The starting design is a 92-residue minibinder against a putative thioesterase from Haloquadratum walsbyi. It lays its first helix across the target, pairs its second strand with a target strand, and rests its third helix alongside. Every structure and every statement about binding here comes from computation, not experiment.

Target sequence: MDINADMYTTSIEVRFRDIDSFGHVNNAVYATYLEQARADYFREVLGVGLTEIETVIAALEVEFKQPIRLKQKIEVHIAPPEVGESSLRMEYELKDGETVAATASTVQVMYDLDADRPVSVPSEWREAISQYHQT

Starting binder sequence: MSKFRRMSRRDLIRLLRKNTEHFVRFQQIPNDLKTGKLTPEETDREIDEVLEEVEDLEEEFGVDIDVDVTPKHVSMVVEVDGEPLADVIDQQ

Backbone model:
């Protein structure tokens, strides 16, 4: 496996309130970290802000491997998304230094705020994803 | 025509956001057991309660929600007629 080739990486701030009484990041907060990382990806790779994106999540999966302890930041790595007609499948690694603390996947479905149905992933998004990850 | 095929955008958004809320609750429960906020018996009851809410959601929207919950793994996938929802939508 070509680890980290073509992966997108962003740093996520770990807040003191994210920490449980055992000094570990609360498992329920991981979904928030994934959401933050998705927002960063959309902004940096697709050039779209949070208010310009209308997606909903049809599938979520998280595998917990190692607890994350109190620290300032962790990294979230996102593999090249699999692009469907109206969906994006994203796979994540949440890393504490060199240690993979968790892996995850989400599937987002695209929606037009003015239409009562899913919409196609824009061709500009397909091109941007392909160019960023060289796929 | 199945109930899903006539689901409005508002209904679909409600379904999927509720699914995410249940996902977060399934993640919290093992953490509460670890920290002592829940006993093992209370943990079993909380899991059953969330599963009942998932069943109500399945009935309301005419979908299946594939749930896998263990201490180290949580997965929730919305399905229609045995296919992941995203695949169904991509075929439309």
């Amino acid at each position: 496996m070509d680890i980290n080739a073509d992966m997108y990486t962003t740093s996520i701030e770990v807040r003191f309130r994210d920490i449980d009484s055992f000094g570990h990041v609360n498992n329920a907060v991981y979904a928030t970290y994934l959401e933050q990382a998705r927002a960063d990806y959309f902004r940096e790779v697709l050039g779209v802000g949070l208010t310009e994106i209308e997606t909903v999540i049809a599938a979520l999966e998280v595998e917990f491997k190692q607890p994350i302890r109190l620290k300032q930041k962790i990294e979230v790595h996102i593999a090249p998304p699999e692009v469907g007609e109206s969906s994006l499948r994203m796979e994540y690694e949440l890393k504490d230094g060199e240690t993979v603390a968790a892996t995850a996947s989400t599937v987002q479905v695209m929606y037009d705020l003015d239409a009562d149905r899913p919409v196609s992933v824009p061709s500009e998004w397909r091109e941007a994803i392909s160019q960023y990850h060289q796929t | 025509m199945s109930k899903f095929r006539r689901m409005s955008r508002r209904d679909l958004i409600r379904l999927l956001r509720k699914n995410t809320e249940h996902f977060v609750r399934f993640q919290q429960i093992p953490n509460d057991l670890k920290t002592g906020k829940l006993t093992p018996e209370e943990t079993d009851r909380e899991i059953d309660e969330v599963l009942e809410e998932v069943e109500d959601l399945e009935e309301e929207f005419g979908v299946d929600i594939d749930v896998d919950v263990t201490p180290k793994h949580v997965s929730m996938v919305v399905e229609v007629d045995g296919e992941p929802l995203a695949d169904v939508i991509d075929q439309q």

Binder Lys72, Val74, Met76 and Val78 form backbone hydrogen bonds with target Phe64, Val62, Leu60 and Ala58, respectively. Along the binder's first helix, Leu16 covers target Val56 to Ala58, Phe23 covers target Leu60 to Val62, and Asn31 and Lys34 engage target Asp20. From the third helix, Asp90 hydrogen-bonds to the target backbone at Glu85 to Ser87. Each trial mutates the reference, the best binder so far, beginning with this one.

Trial 1 changes Lys3 to Ser and Asp90 to Ser, and is predicted to diminish binding sharply. Position 3 has no lasting contact in either form. Ser90 gives up all of the aspartate's hydrogen bonds, including that to the target's Ser87 side chain. A carboxylate suits a run of backbone NH groups, so its removal is the likelier cause.

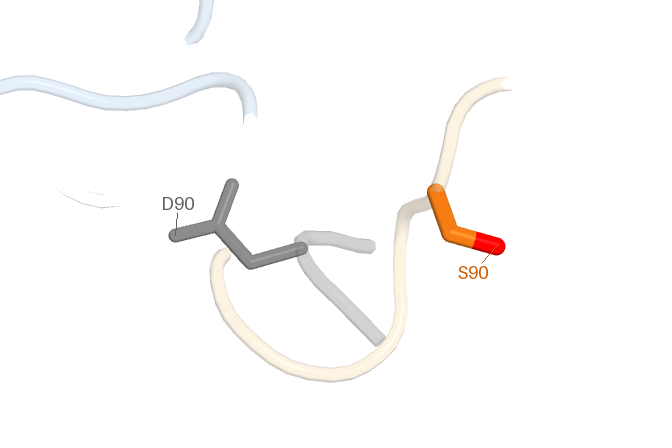
Asp90 to Ser, with the old binder laid onto the new pose, the old side chain gray and the new orange; no target residue (blue in other close-ups) is near enough to draw. These views use one predicted model apiece and draw its polar contacts as dashes; the description keeps to bonds found in a majority of the models.

Trial 2, Lys34 to Ala with Val74 to Leu, is predicted to diminish binding greatly. Ala34 only grazes target Phe22, without the lysine's salt bridge to target Asp20 or hydrogen bond to target His24. Leu74 keeps the strand pairing, but binder Phe23 and Gln27 lose some packing. Lost charge pairing and crowding by leucine are both plausible.

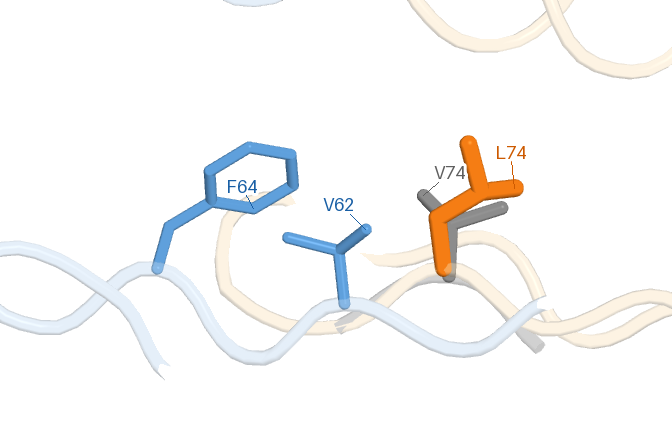
Val74 to Leu, with target Val62 and Phe64.

In trial 3, Thr35 to Val and Met76 to Ser are predicted to boost binding. Val35 lies against target Asp20 and Phe22 as threonine does, and Ser76 keeps the backbone bond to target Leu60. Binder Leu85 eases off target Ala58. These contacts do not explain the gain. Both mutations enter the reference.

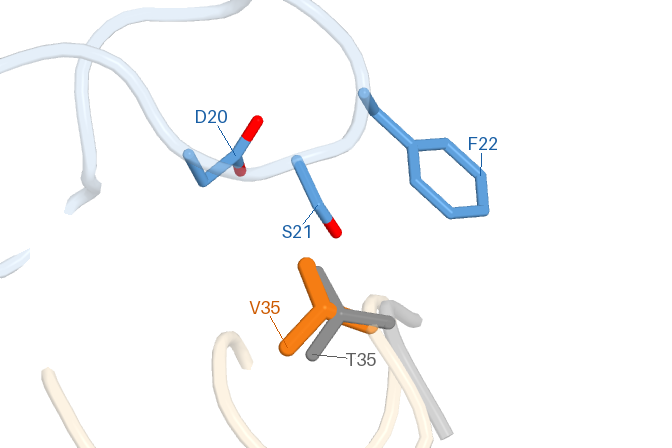
Thr35 to Val, with target Asp20, Ser21 and Phe22.

Trial 4 takes Asp90 to Glu and Gln92 to Arg, which is predicted to diminish binding steeply. Glu90 still hydrogen-bonds to target Ser87 but loses the bonds to the target backbone, while Arg92 gives up a faint touch on target Pro118. Binder Arg17 also loses its hydrogen bond to target Tyr111. Since glutamate keeps the charge, the target loop seems to need aspartate's shorter reach as well.

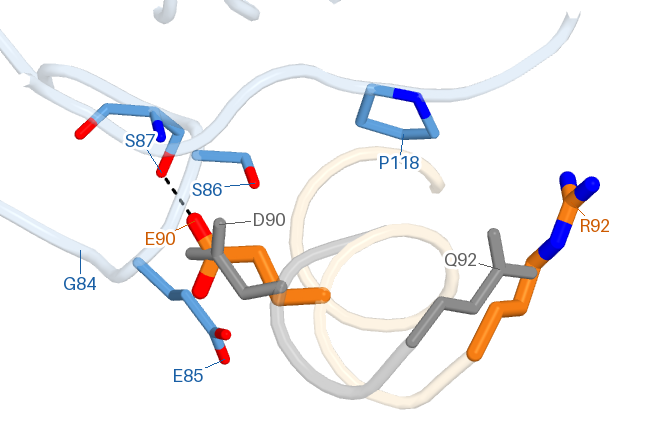
Asp90 to Glu and Gln92 to Arg, with target Gly84 to Ser87 and Pro118.

Lys34 to Phe and Ser76 to Leu, in trial 5, are predicted to diminish binding sharply. Phe34 meets target Phe22 but cannot replace the lysine's polar bonds to target Asp20 and His24. Binder Asn31 also loses its hydrogen bonds to target Asp20 and Asn27. Leu76 preserves the strand pairing, so the disrupted polar patch is the more visible suspect.

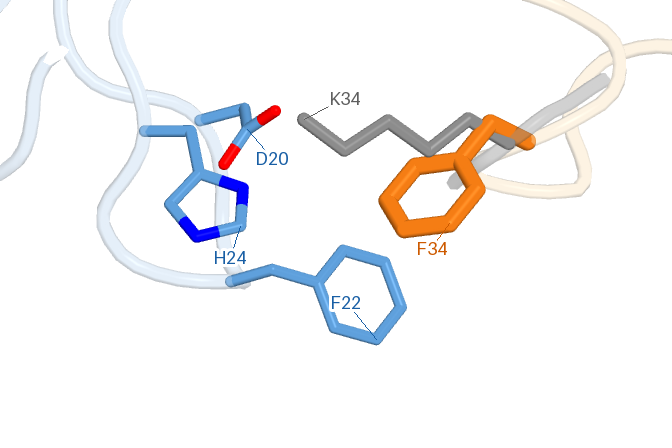
Lys34 to Phe, with target Asp20, Phe22 and His24.

Trial 6 combines Lys3 to Ile with Pro30 to Gln and is predicted to boost binding. Ile3 makes no stable contact, and Gln30 just brushes target Asn27. Binder Phe4 gains packing on target Pro118, while Lys34 lets go of target Phe22 and His24. Removing a proline may steady the helix, although neither mutation is tested alone. This design becomes the reference.

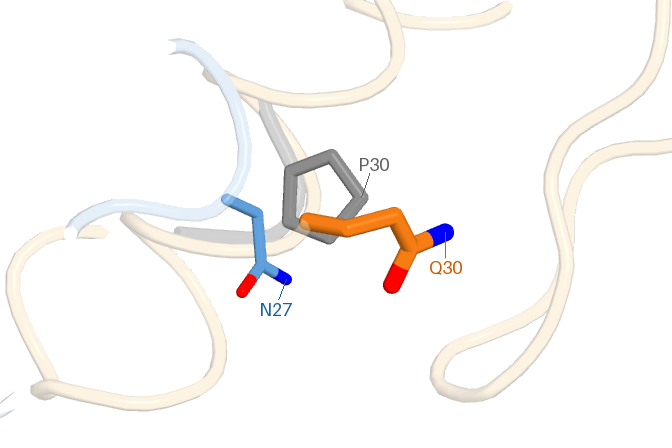
Pro30 to Gln, with target Asn27.

Trial 7, Val35 to Lys with Ala86 to Ile, is predicted to diminish binding severely. The binder can no longer be placed reliably, so its new contacts are unknown. In the reference, Val35 sits against target Asp20 and Phe22, and Ala86 lies just within reach of target Ala58, Ser87, Val107 and Val109. Either site may lack room for a larger side chain.

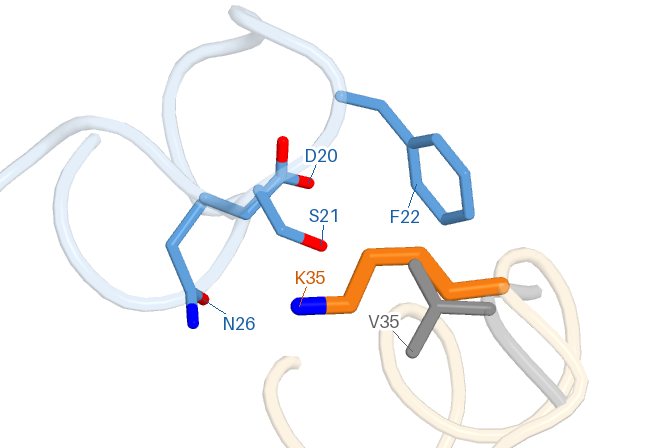
Val35 to Lys, with target Asp20, Ser21, Phe22 and Asn26.

In trial 8, Arg9 to Phe and Asp90 to Ser are predicted to diminish binding. Phe9 keeps contact with target Tyr111 and Asp116 and extends to target Arg117 and Pro118. Ser90 bonds to target Ser87 but not to the backbone around it, and binder Ser76 loses its pairing with target Leu60. The added aromatic packing apparently cannot offset the missing hydrogen bonds.

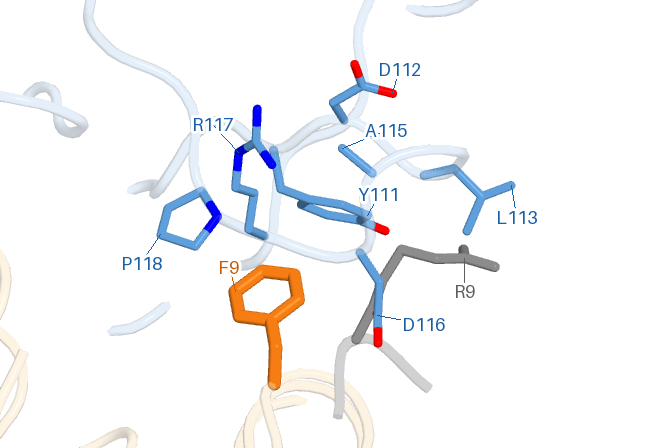
Arg9 to Phe, with target residues including Tyr111, Asp116, Arg117 and Pro118.

Trial 9 changes Phe4 to Trp and Leu16 to Ala, and predicted binding is about the same. Trp4 holds target Pro118 but not Arg117, and Ala16 holds target Val56 but not Ile57 or Ala58. Full coverage of this hydrophobic patch seems dispensable, unless the tryptophan compensates. The reference stands.

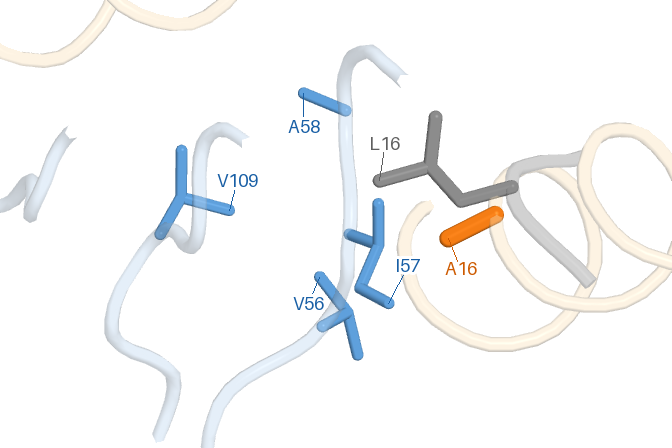
Leu16 to Ala, with target Val56, Ile57, Ala58 and Val109.

Arg17 to Leu and Ser76 to Glu make up trial 10, which is predicted to diminish binding greatly. No dependable arrangement of the complex emerges. Arg17 has no persistent contact in the reference, whereas Ser76 pairs with target Leu60. Forcing a charge into the paired strands beside that leucine is a plausible cost, though there are no new contacts to confirm it.

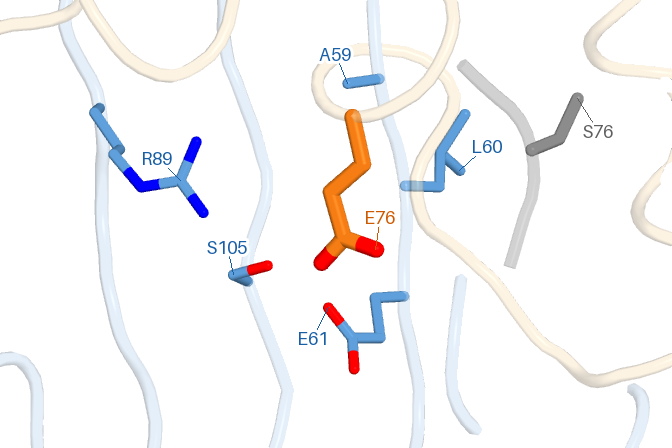
Ser76 to Glu, laid onto the earlier design's pose, with target Ala59, Leu60, Glu61, Arg89 and Ser105.

Trial 11, Phe23 to Ser with Asn31 to Gln, is predicted to diminish binding. Where the phenyl ring spans target Leu60, Glu61 and Val62, serine hardly reaches Leu60, and binder Gln27 slips off target Asn27 and Phe64. Gln31 keeps the hydrogen bonds to target Asp20 and the Asn27 backbone, which points toward the missing ring as the cause.

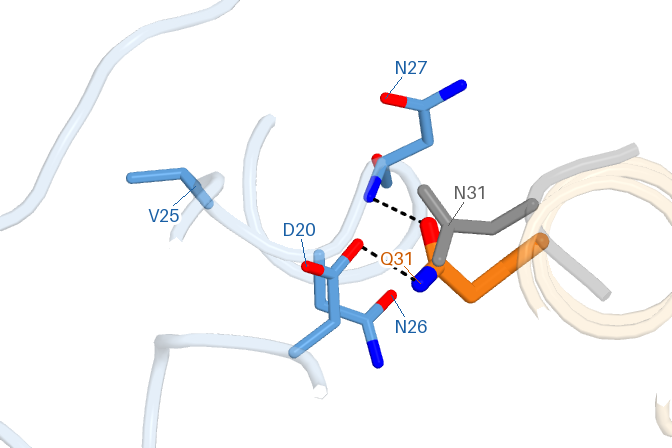
Asn31 to Gln, with target Asp20, Val25, Asn26 and Asn27.

Trial 12 takes Gln27 to Glu and Asn31 to Pro, and is predicted to diminish binding. Glu27 stays on target Ala28 but leaves target Asn27 and Phe64. Pro31 still lies against target Asn26 and Asn27 but cannot donate the asparagine's hydrogen bonds. The lost bonds, a proline within the helix and a charge near an aromatic ring could each contribute.

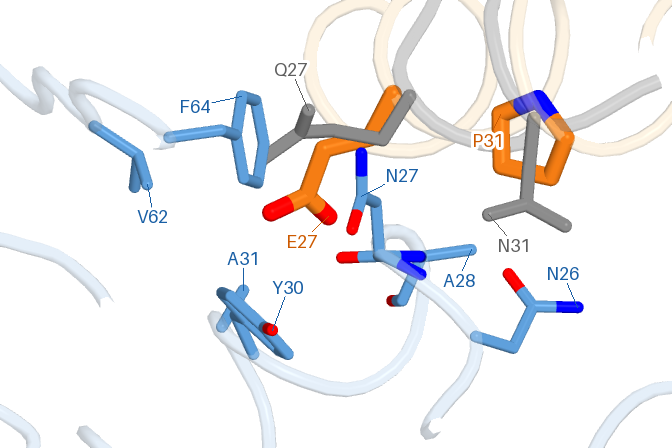
Gln27 to Glu and Asn31 to Pro, with target residues including Asn26, Asn27, Ala28 and Phe64.

In trial 13, Phe23 to Met and Leu85 to Arg are predicted to diminish binding sharply. Met23 retains target Leu60 but not Glu61 or Val62. Arg85, like the leucine, only skims target Ala58, while binder Asp90 loses its bond to the target's Ser87 backbone. A flexible chain may be a poor substitute for the flat ring, and arginine may unsettle the third helix.

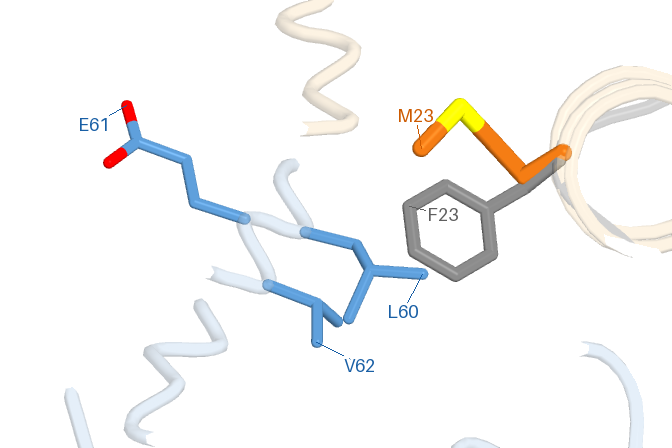
Phe23 to Met, with target Leu60, Glu61 and Val62.

Trial 14, Arg17 to Glu with Val77 to Ala, leaves predicted binding essentially unchanged. Position 17 has no lasting contact with either charge, and Ala77 rests on target Ala59 as valine does. Both sites appear tolerant, and neither mutation is carried forward.

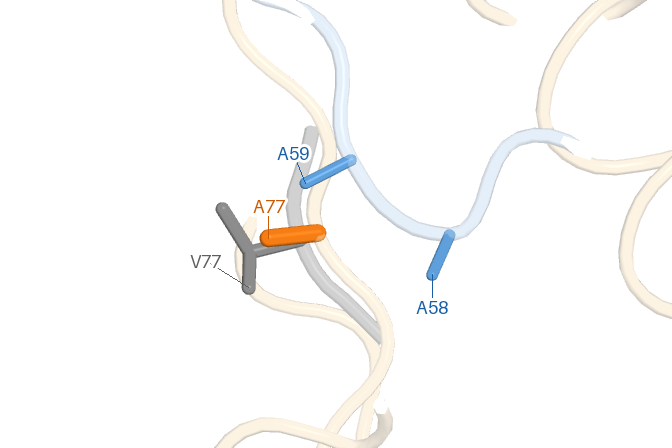
Val77 to Ala, with target Ala58 and Ala59.

Leu16 to Lys and Ser75 to Thr, in trial 15, are predicted to diminish binding. Lys16 leaves target Val56, Ile57 and Ala58 for a hydrogen bond to the backbone of target Thr55. Thr75 keeps the serine's contact with target Glu61, and binder Arg9 gains a salt bridge to target Glu54. Since alanine is tolerated at position 16 in trial 9, the trouble is more likely a charge at a hydrophobic patch than the absence of leucine.

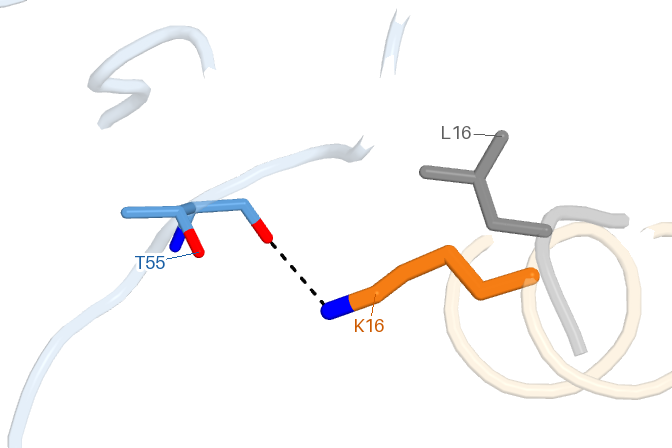
Leu16 to Lys, with the old binder laid onto the new pose and target Thr55 drawn.

Trial 16 changes Ile13 to Val and Gln27 to Leu, and is predicted to boost binding. Val13 keeps target Val56 and Tyr111 as partners, and Leu27 keeps target Asn27, Ala28 and Phe64. Binder Gln30 and Lys34 gain hydrogen bonds to target Asn27, and binder Arg10 settles against target Leu113. Leucine may suit the largely nonpolar surface better than an amide does, but Val13 could share the credit. Both join the reference.

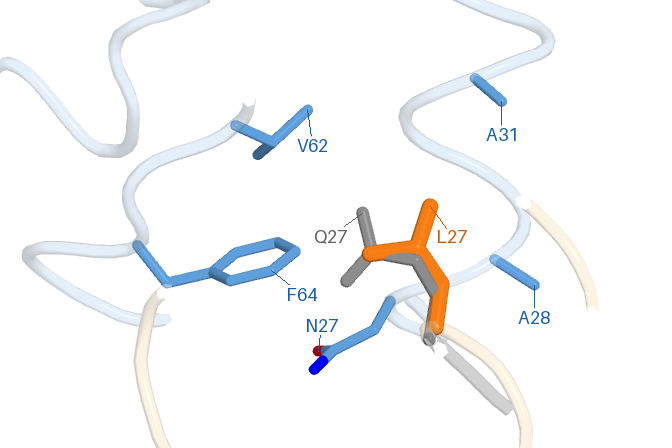
Gln27 to Leu, with target Asn27, Ala28, Ala31, Val62 and Phe64.

In trial 17, Val35 to Thr and Lys72 to Gly are predicted to leave binding about level. Thr35 contacts target Asp20 and Phe22 as valine does, and Gly72 keeps the backbone bond to target Phe64, which needs no side chain. Binder Gln30 loses its bond to target Asn27. The tolerated return to threonine hints that Ser76 matters more in trial 3, without proving it. The reference is retained.

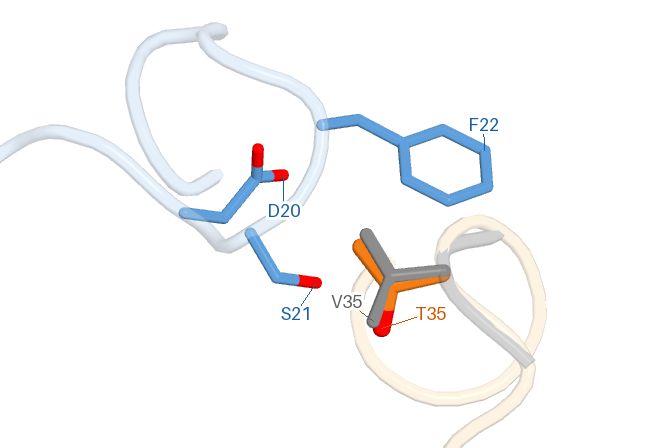
Val35 to Thr, with target Asp20, Ser21 and Phe22.

Trial 18, Thr20 to Ile with Ile89 to Leu, makes little difference to predicted binding. Ile20 turns a glancing contact with target Ile57 and Leu60 into firmer packing, Leu89 stays on target Val109, and binder Gln28 leaves target Ala28. The extra hydrophobic contact brings no evident net benefit, and neither mutation is kept.

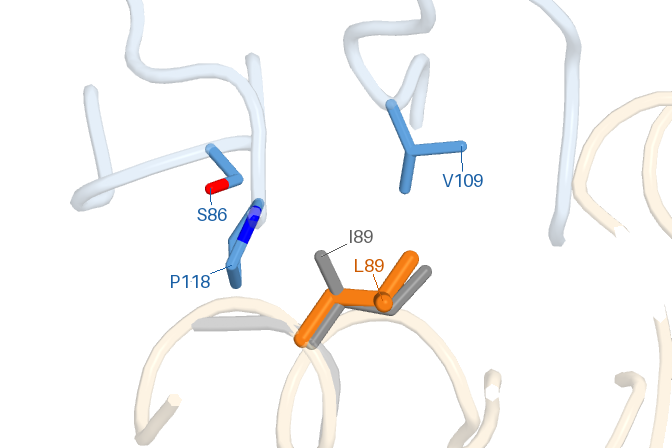
Ile89 to Leu, with target Ser86, Val109 and Pro118.

The best design overall is the reference from trial 16, carrying Lys3 to Ile, Ile13 to Val, Gln27 to Leu, Pro30 to Gln, Thr35 to Val and Met76 to Ser. Together these are predicted to boost binding greatly over the start, with a confidently modelled interface.

Final binder sequence: MSIFRRMSRRDLVRLLRKNTEHFVRFLQIQNDLKVGKLTPEETDREIDEVLEEVEDLEEEFGVDIDVDVTPKHVSSVVEVDGEPLADVIDQQ

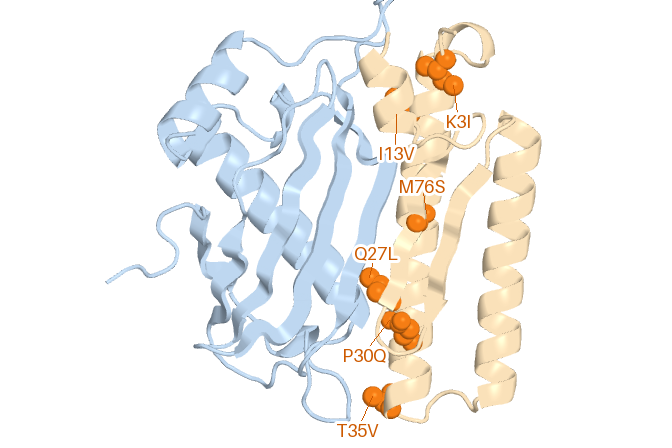
The whole final complex, with the target pale blue, the binder pale orange and side chains that differ from the start as orange spheres.

For this target, the predictions favor a binder strand whose backbone at positions 72 to 78 pairs with target Ala58 to Phe64, with a small, uncharged serine at 76. They favor aspartate at binder position 90 for the target's Glu85 to Ser87 backbone, and an amide at 31 with lysine at 34 for target Asp20. Along the binder's first helix they prefer phenylalanine at 23, leucine at 27, glutamine over proline at 30, nonpolar residues at 13 and 16, and valine or threonine at 35. Binder positions 20, 72, 77 and 89 accept the substitutions tried.

Because mutations come in pairs, each single-site preference is an inference. With that limit, the predictions argue against replacing the binder's Asp90, Lys34 or Phe23, against proline at 31, against charge at 16, 27, 35, 76 or 85, and against added bulk at 74, 76 or 86.